Interviewer: The surface this binder covers is mostly helical, with an acidic stretch beside a patch of nonpolar side chains. It belongs to a DUF2935 domain-containing protein from Bacillota.

The target sequence is: MRFYYGNKSINRVLDEMEFWKRQEAEHTVVIRKIVTDLEHPFQEKLEDLENEFSKIEERTVEYIQVLNRSGYSPTIYQEIMNLVNFALLQSEHFVVFLNKIINESQAVKNNRPAIIVINHIQRESEYFIGIARTILENYCYW

The starting minibinder, 63 residues long, is: QRRRRRRIQRMMMRAFIKAMQYLRKNGKPPEEEVEKQLEKLVNASPEDVPDVIEELEAFLDNN

Computed backbone of the complex, before any changes:
Amino acid sequence: MRFYYGNKSINRVLDEMEFWKRQEAEHTVVIRKIVTDLEHPFQEKLEDLENEFSKIEERTVEYIQVLNRSGYSPTIYQEIMNLVNFALLQSEHFVVFLNKIINESQAVKNNRPAIIVINHIQRESEYFIGIARTILENYCYW
Amino acid sequence: QRRRRRRIQRMMMRAFIKAMQYLRKNGKPPEEEVEKQLEKLVNASPEDVPDVIEELEAFLDNN
């Protein structure tokens, strides 16, 4: 039987969260820049997603600052795990949305180079999804 | 390291944008070679990304 890691493990969690939510936000911008004729509803959703990802990155930075000032507490730990769970669902929805773009967008359908880039972006988000799932599974077993 | 990870990712994002700008300006004839280079880039290990980008940019600059 092993207890869950303390402050060092949670700091790594927050570091991964900050990195990946920033990356996903930047990925939404890349897509809009590489497919300049993307249909308006898809463009609007990517803009919304950029803001949503940035808010989670911002919340992550705030928890980093809280831990630096006040240290660990079970309450803060639980709040961070709730944020990880939200971030996981958010990334899963992003991957589904990117599949929708690939399957339904006329601007993307015949743009093989754009599809290559969008597929890469999906794989990057799937990598974070794997990390987030592992974090939450360890939290459940503690 | 995290700073190196971010630098590599930003280099890749800039290369994606440059390749797409090139294709918009030059039309479809070079698209197949750009596709090959993009596939190589997205499959490259982080250590190889700078060299793959240099190869891609050399193609874009000479064609």

How do they meet?

Designer: The binder's first helix runs from the target's acidic Asp15 and Glu16 across to Val30, Ile34 and Val117. Its second helix lies against target Arg112, Pro113, Ile116 and His120. All the structures and outcomes we discuss are computed predictions, and none is a measurement.

Interviewer: In the first helix, binder Met13 rests against target Glu26, His27 and Val30. Which way, if any, does methionine 13 to lysine move binding?

Designer: Upward, in the prediction, so this becomes the baseline. Lysine loses target His27 but still touches Glu26 and Val30, adding a salt bridge to Glu26 and a hydrogen bond to Gln23. Binder Gln9 also picks up target Phe19. Lysine's long stem probably preserves packing while its charge suits the polar neighbours.

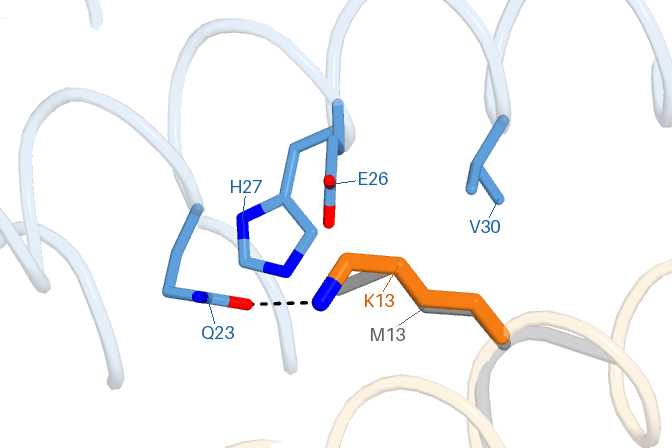
Methionine 13 to lysine, with the old side chain gray, the new one orange, and target Gln23, Glu26, His27 and Val30 blue. These views use one predicted model apiece and draw its polar contacts as dashes; some don't hold up in repeat predictions, and the text doesn't count them.

Interviewer: One turn along, binder Phe16 sits against target Val30, Val117 and His120. Does phenylalanine 16 to aspartate bring stronger binding than the baseline?

Designer: No, predicted binding weakens sharply, and the binder cannot be placed reliably. A short, charged group is presumably a poor substitute for a ring covering two valines.

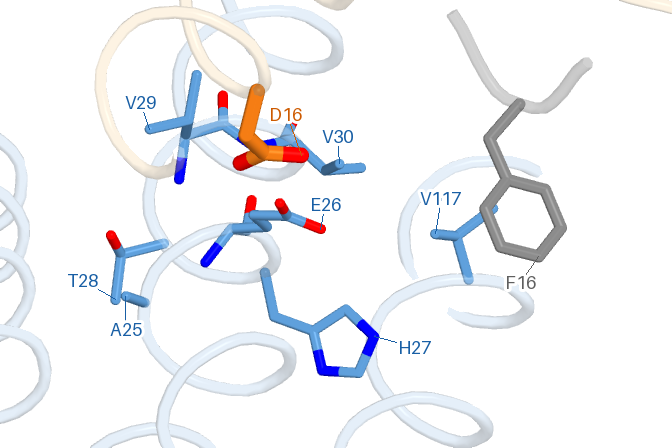
Phenylalanine 16 to aspartate, laid onto the baseline pose near target Glu26, His27, Val30 and Val117.

Interviewer: I only have budget for improvements. Does phenylalanine 16 to lysine qualify, paired with glutamate 35 to serine? That second-helix glutamate touches target Arg112, Pro113 and Ile116.

Designer: It doesn't; modelled binding falls a long way, again without a dependable pose. The mutations aren't separated here, though the result fits the idea that the ring's site is inhospitable to either charge.

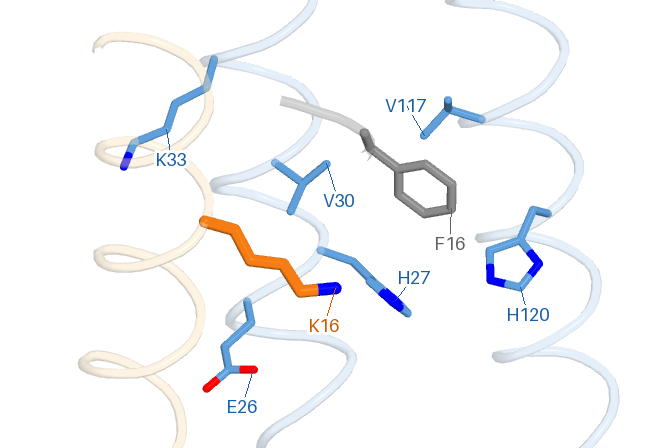
Phenylalanine 16 to lysine, overlaid on the baseline pose near target Val30, Val117 and His120.

Interviewer: Binder Arg24 hydrogen-bonds to the backbone of target Lys33 and Ile34, while binder Glu39 pairs with target Arg112 and touches Ile116. Are arginine 24 to valine and glutamate 39 to alanine worth keeping together?

Designer: No, predicted binding declines. The valine finds no stable partner, the alanine only grazes target Ile116, and binder Glu35 loses target Pro113, although binder Arg2 gains packing against target Asp15. Losing either the backbone bonds or the salt bridge could be responsible.

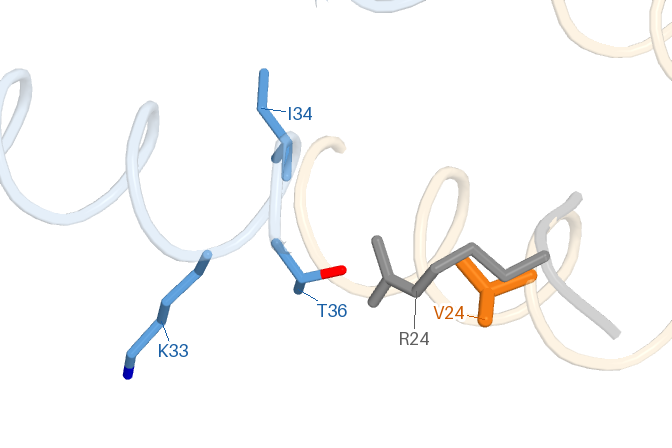
Arginine 24 to valine beside target Lys33, Ile34 and Thr36.

Interviewer: Early in the first helix, binder Arg5 forms a salt bridge with target Glu16 and leans on Phe19. Does arginine 5 to valine compromise recognition?

Designer: No, computed recognition is essentially unaffected, and the baseline stands. Valine still touches target Phe19, though binder Gln9 no longer does. Binder Arg2 takes up contacts with target Glu16 and Phe19, which may compensate.

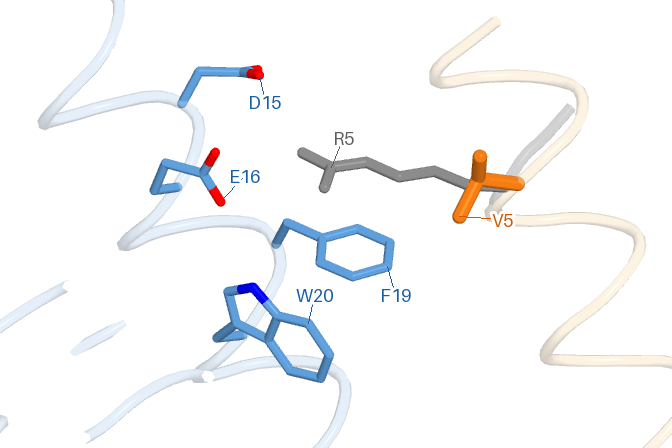
Arginine 5 to valine beside target Asp15, Glu16, Phe19 and Trp20.

Interviewer: And in what direction does arginine 5 to tyrosine take binding?

Designer: Downward, by prediction. Tyrosine touches target Phe19 and the neighbouring contacts shift as with valine, but binder Gln9 also loses its hydrogen bond to target Glu124. Since valine gives up the same salt bridge harmlessly, that extra loss or the ring's bulk is the likelier cause.

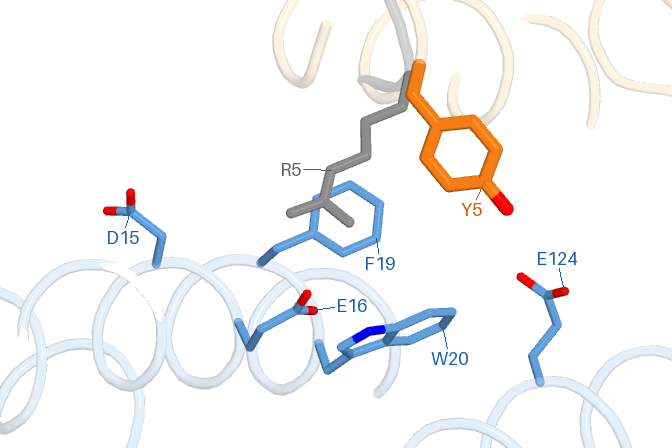
Arginine 5 to tyrosine with target Glu16, Phe19 and Glu124.

Interviewer: Back at binder Arg24, which holds the target backbone from late in the first helix, does arginine 24 to leucine alone strengthen binding?

Designer: No, binding is expected to weaken. Leucine merely brushes target Thr36, and a new contact between binder Met12 and target His120 doesn't make up the difference. The backbone at target Lys33 and Ile34 probably needs a hydrogen-bond donor, which neither a leucine nor a valine side chain offers.

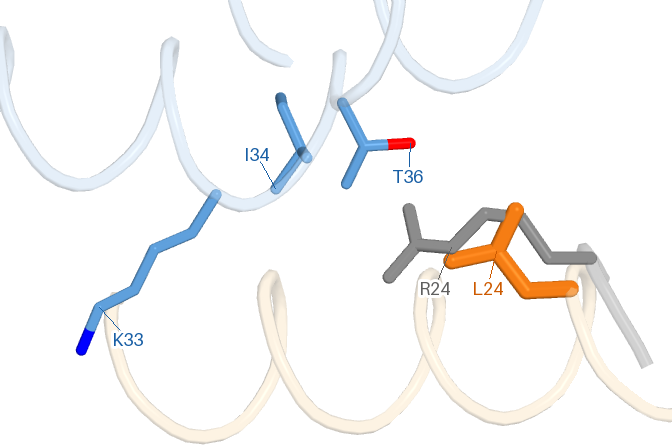
Arginine 24 to leucine near target Lys33, Ile34 and Thr36.

Interviewer: Binder Met20, in the first helix, nestles against target Ile34, Pro113 and Ala114. Does methionine 20 to histidine earn a place in my budget?

Designer: It doesn't; predicted binding is flat. Histidine keeps those contacts and hydrogen-bonds to the backbone of target Pro113 and Ala114, while binder Arg2 pairs with target Glu18. The new bonds may only repay the cost of taking a polar ring out of water.

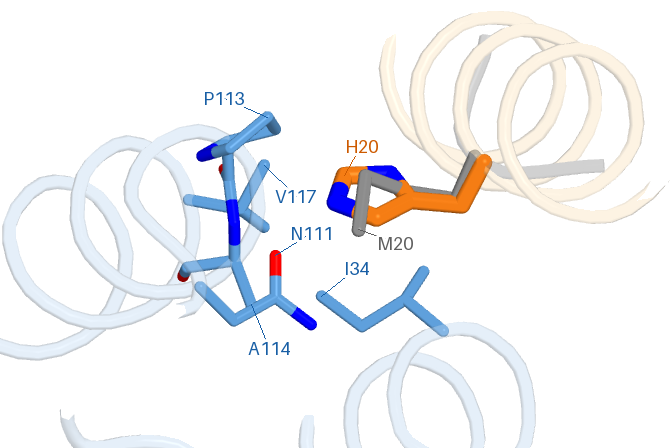
Methionine 20 to histidine among target Ile34, Pro113 and Ala114.

Interviewer: Binder Glu35 touches target Arg112, Pro113 and Ile116, whereas Glu57, in the binder's third helix, has no lasting target contact. Is glutamate 35 to serine with glutamate 57 to aspartate worth adopting?

Designer: Yes, modelled binding improves, and both join Lys13 in the baseline. Serine touches only target Arg112, and the aspartate stays out of the interface. The contacts don't explain the gain, and neither mutation can take sole credit.

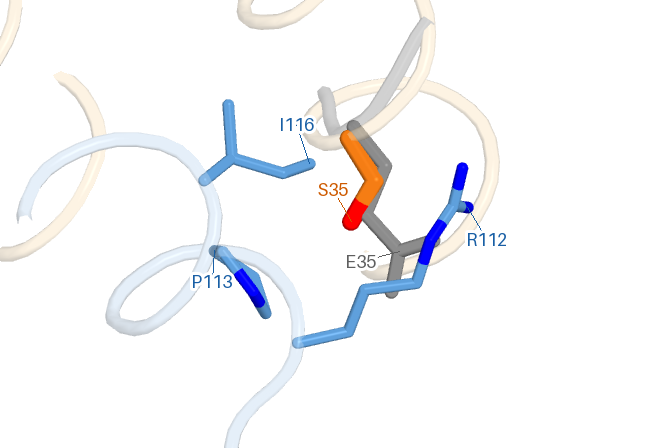
Glutamate 35 to serine beside target Arg112, Pro113 and Ile116.

Interviewer: In this baseline, binder Arg6 pairs with target Glu18 and touches Phe19, and binder Met20 keeps its nonpolar partners. Does arginine 6 to tyrosine with methionine 20 to phenylalanine compromise recognition?

Designer: No, predicted recognition holds level. Tyrosine keeps target Phe19 without the salt bridge, and phenylalanine adds target Val117. Binder Lys13 gains target His27, but binder Arg24 loses its bond to target Ile34. These gains and losses may cancel.

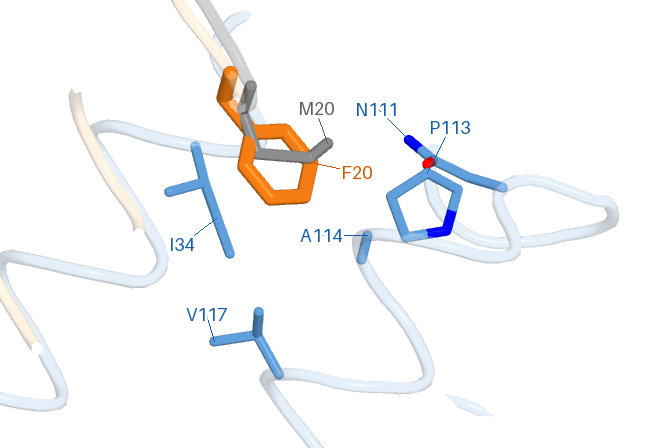
Methionine 20 to phenylalanine among target Ile34, Pro113, Ala114 and Val117.

Interviewer: Binder Arg2 makes a salt bridge with target Asp15. Where does binding go with arginine 2 to lysine plus arginine 6 to tyrosine?

Designer: It stays put in the prediction. Lysine keeps the bridge, and tyrosine lies against target Phe19 and Arg22. The lost pairing with target Glu18 seems dispensable, at least when a ring supplies packing instead.

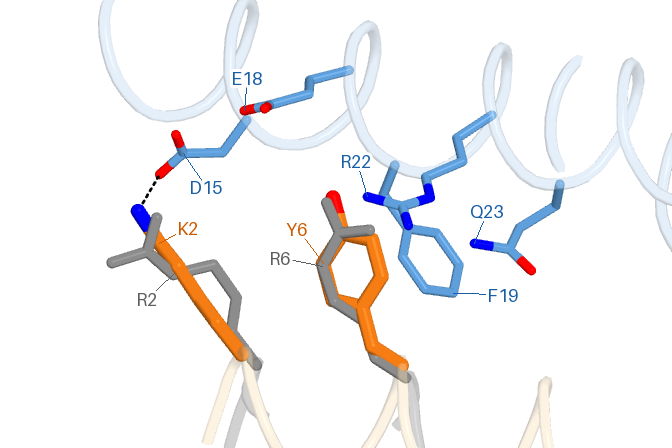
Arginine 6 to tyrosine and arginine 2 to lysine near target Asp15, Glu18, Phe19 and Arg22.

Interviewer: Early in the second helix, binder Pro30 has no regular target partner, and binder Glu31 rests on target Pro113. Do proline 30 to tyrosine and glutamate 31 to threonine give stronger binding?

Designer: No; computed binding matches the baseline. Tyrosine finds nothing to hold, and threonine maintains the contact with target Pro113, suggesting that this contact needs no negative charge.

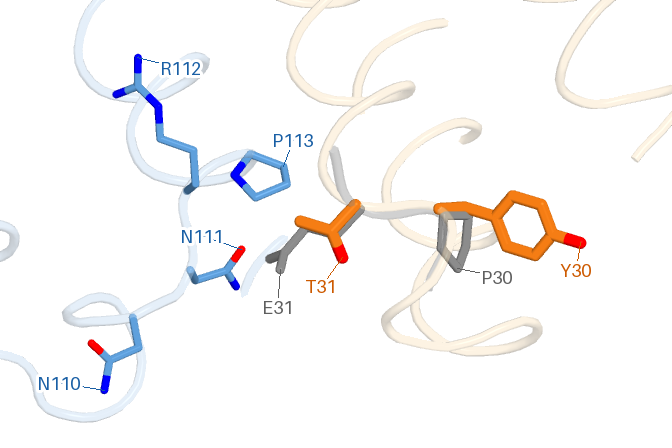
Glutamate 31 to threonine and proline 30 to tyrosine with target Asn110, Asn111, Arg112 and Pro113.

Interviewer: Does methionine 20 to phenylalanine qualify for my budget by itself, at that site on target Ile34, Pro113 and Ala114?

Designer: It doesn't; expected binding is unchanged. The ring keeps those partners and reaches target Val117, while binder Arg24 again loses its bond to target Ile34. Extra packing appears to come at a neighbour's expense.

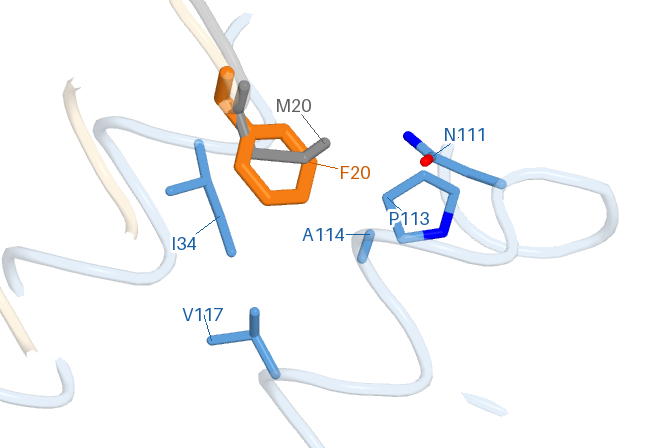
Methionine 20 to phenylalanine beside target Ile34, Asn111, Pro113, Ala114 and Val117.

Interviewer: Take arginine 5 to tyrosine with phenylalanine 16 to leucine. The arginine meets target Glu16 and Phe19, and the phenylalanine meets target Val30, Val117 and His120. Is that design worth keeping?

Designer: No, predicted binding declines steeply. Tyrosine retains only target Phe19, which binder Arg2 now also touches, and leucine retains only target Val117. Binder Gln9 loses target Gln23 and Glu124, and binder Val42 loses target Ile116. The tyrosine alone does less damage in the earlier baseline, so leucine probably adds to it by underfilling the ring's site.

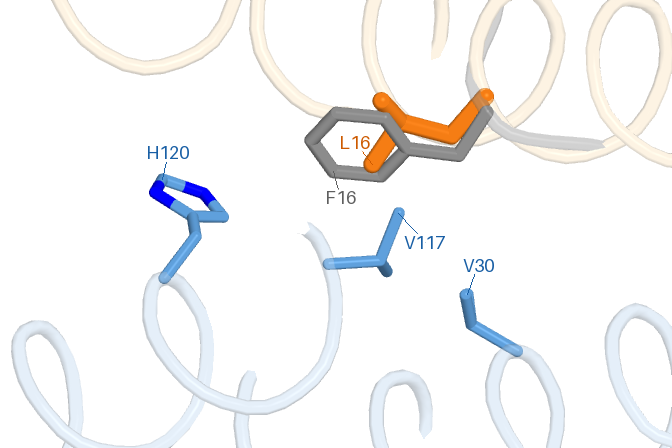
Phenylalanine 16 to leucine among target Val30, Val117 and His120.

Interviewer: Does glutamate 31 to alanine, where the binder rests on target Pro113, compromise recognition?

Designer: Yes, modelled recognition suffers. Alanine hardly reaches the proline. Since the design with threonine here keeps the contact and holds level, the position likely needs more side chain than a methyl group.

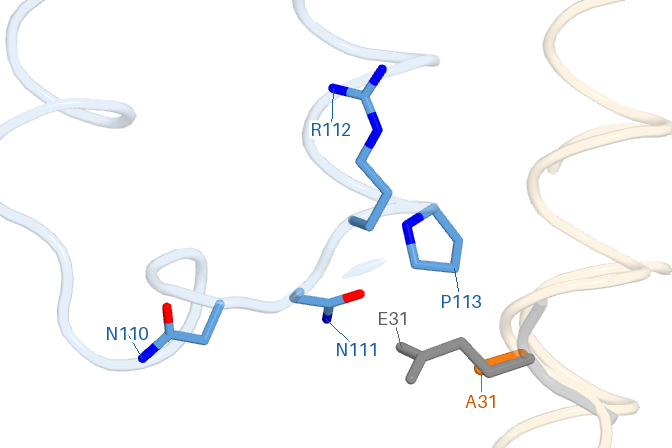
Glutamate 31 to alanine near target Asn111, Arg112 and Pro113.

Interviewer: Further along the second helix, binder Val42 touches target Ile116 and His120. Which way does valine 42 to methionine move binding?

Designer: Downward, in the prediction, even though methionine keeps both partners and adds target Val117. The contacts don't account for that. Perhaps a long, flexible side chain fits less comfortably than compact valine.

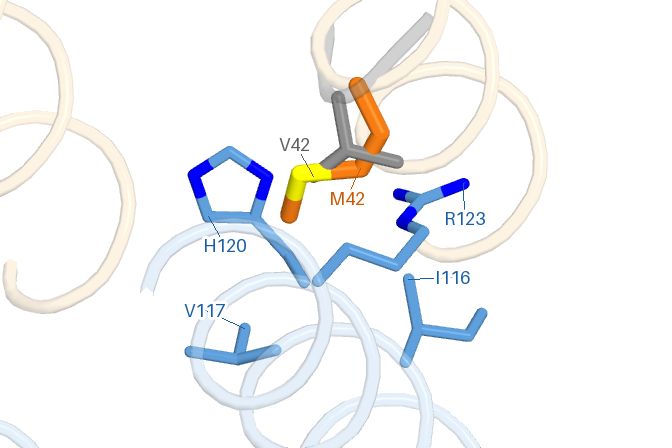
Valine 42 to methionine beside target Ile116, Val117, His120 and Arg123.

Interviewer: Does arginine 2 to lysine alone, at the salt bridge with target Asp15, bind more strongly than the baseline?

Designer: No; predicted binding is about equal. Here lysine pairs with target Glu18 instead. This acidic stretch seems to offer a positive side chain interchangeable partners.

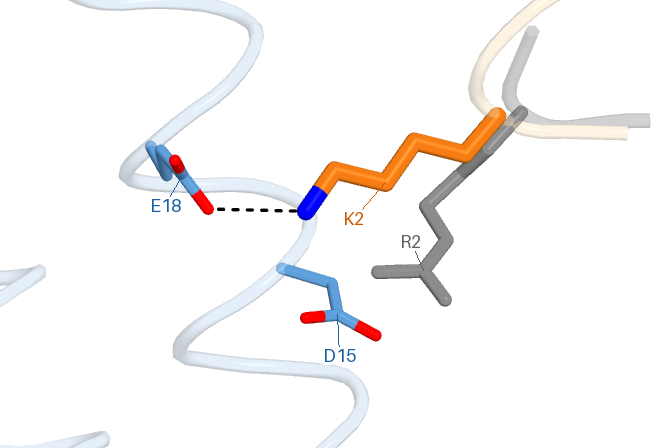
Arginine 2 to lysine near target Asp15 and Glu18.

Interviewer: Suppose methionine 20 to phenylalanine, at the same nonpolar site, comes with glutamate 54 to alanine, in the binder's third helix and off the interface. Is that worth my budget?

Designer: It isn't; computed binding is flat. Phenylalanine again adds target Val117 while binder Arg24 loses its bond to target Ile34. Alanine makes no consistent contact and apparently leaves that trade unchanged.

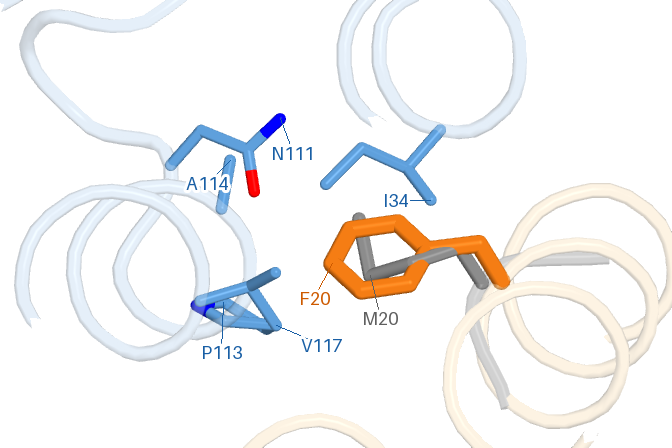
Methionine 20 to phenylalanine with target Ile34, Pro113, Ala114 and Val117.

Interviewer: Binder Gln37 lies in the second helix without a stable target partner. Would glutamine 37 to tyrosine be worth keeping?

Designer: Not especially; predicted binding barely changes. Tyrosine doesn't engage the target either, so its larger surface presumably has nothing to contribute.

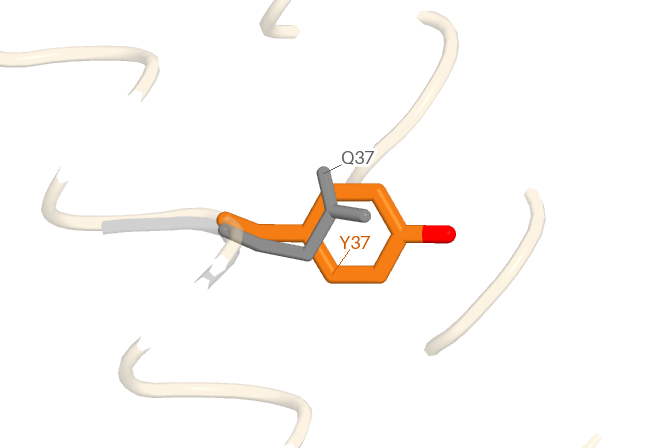
Glutamine 37 to tyrosine, with no target residue near enough to draw.

Interviewer: Which design comes out best overall?

Designer: The one carrying methionine 13 to lysine, glutamate 35 to serine and glutamate 57 to aspartate. It is predicted to bind far better than the start, with a confidently modelled interface.

Its sequence is: QRRRRRRIQRMMKRAFIKAMQYLRKNGKPPEEEVSKQLEKLVNASPEDVPDVIEELDAFLDNN

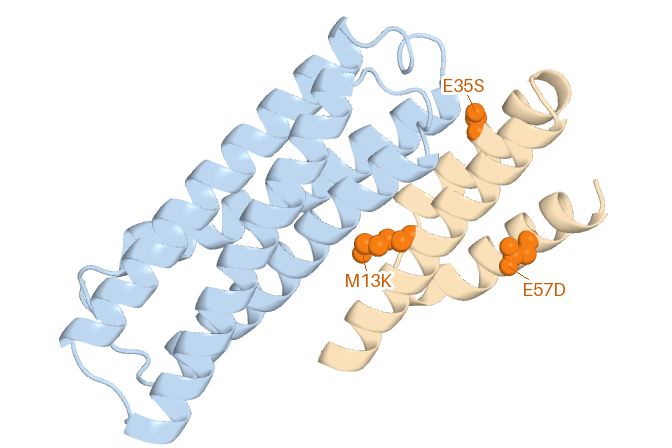
The whole final complex, with the target pale blue, the binder pale orange, and side chains that differ from the start as orange spheres.

Interviewer: So what does this target want from a binder?

Designer: The predictions favor a nonpolar centre with well-placed polar groups around it. Binder Phe16 covers target Val30, Val117 and His120, and every design replacing it fares far worse. Beside it, they favor binder Lys13 against target Glu26 and Gln23, and binder Arg24 donating hydrogen bonds to the target backbone. The bond from binder Gln9 to target Glu124 also looks worth preserving.

In the binder's second helix, they favor compact Val42 and enough side chain at position 31 to reach target Pro113. Binder Ser35 and Asp57 are supported only as a pair. Binder position 20 accepts methionine, histidine or phenylalanine, and positions 2, 5 and 6 tolerate some changes, perhaps because other positive residues remain by the acidic stretch.

On the binder, the predictions advise against a charge or a smaller side chain at 16, an aliphatic residue at 24, tyrosine at 5, alanine at 31 and methionine at 42. They favor preserving the central packing and its surrounding hydrogen bonds over simply adding contacts.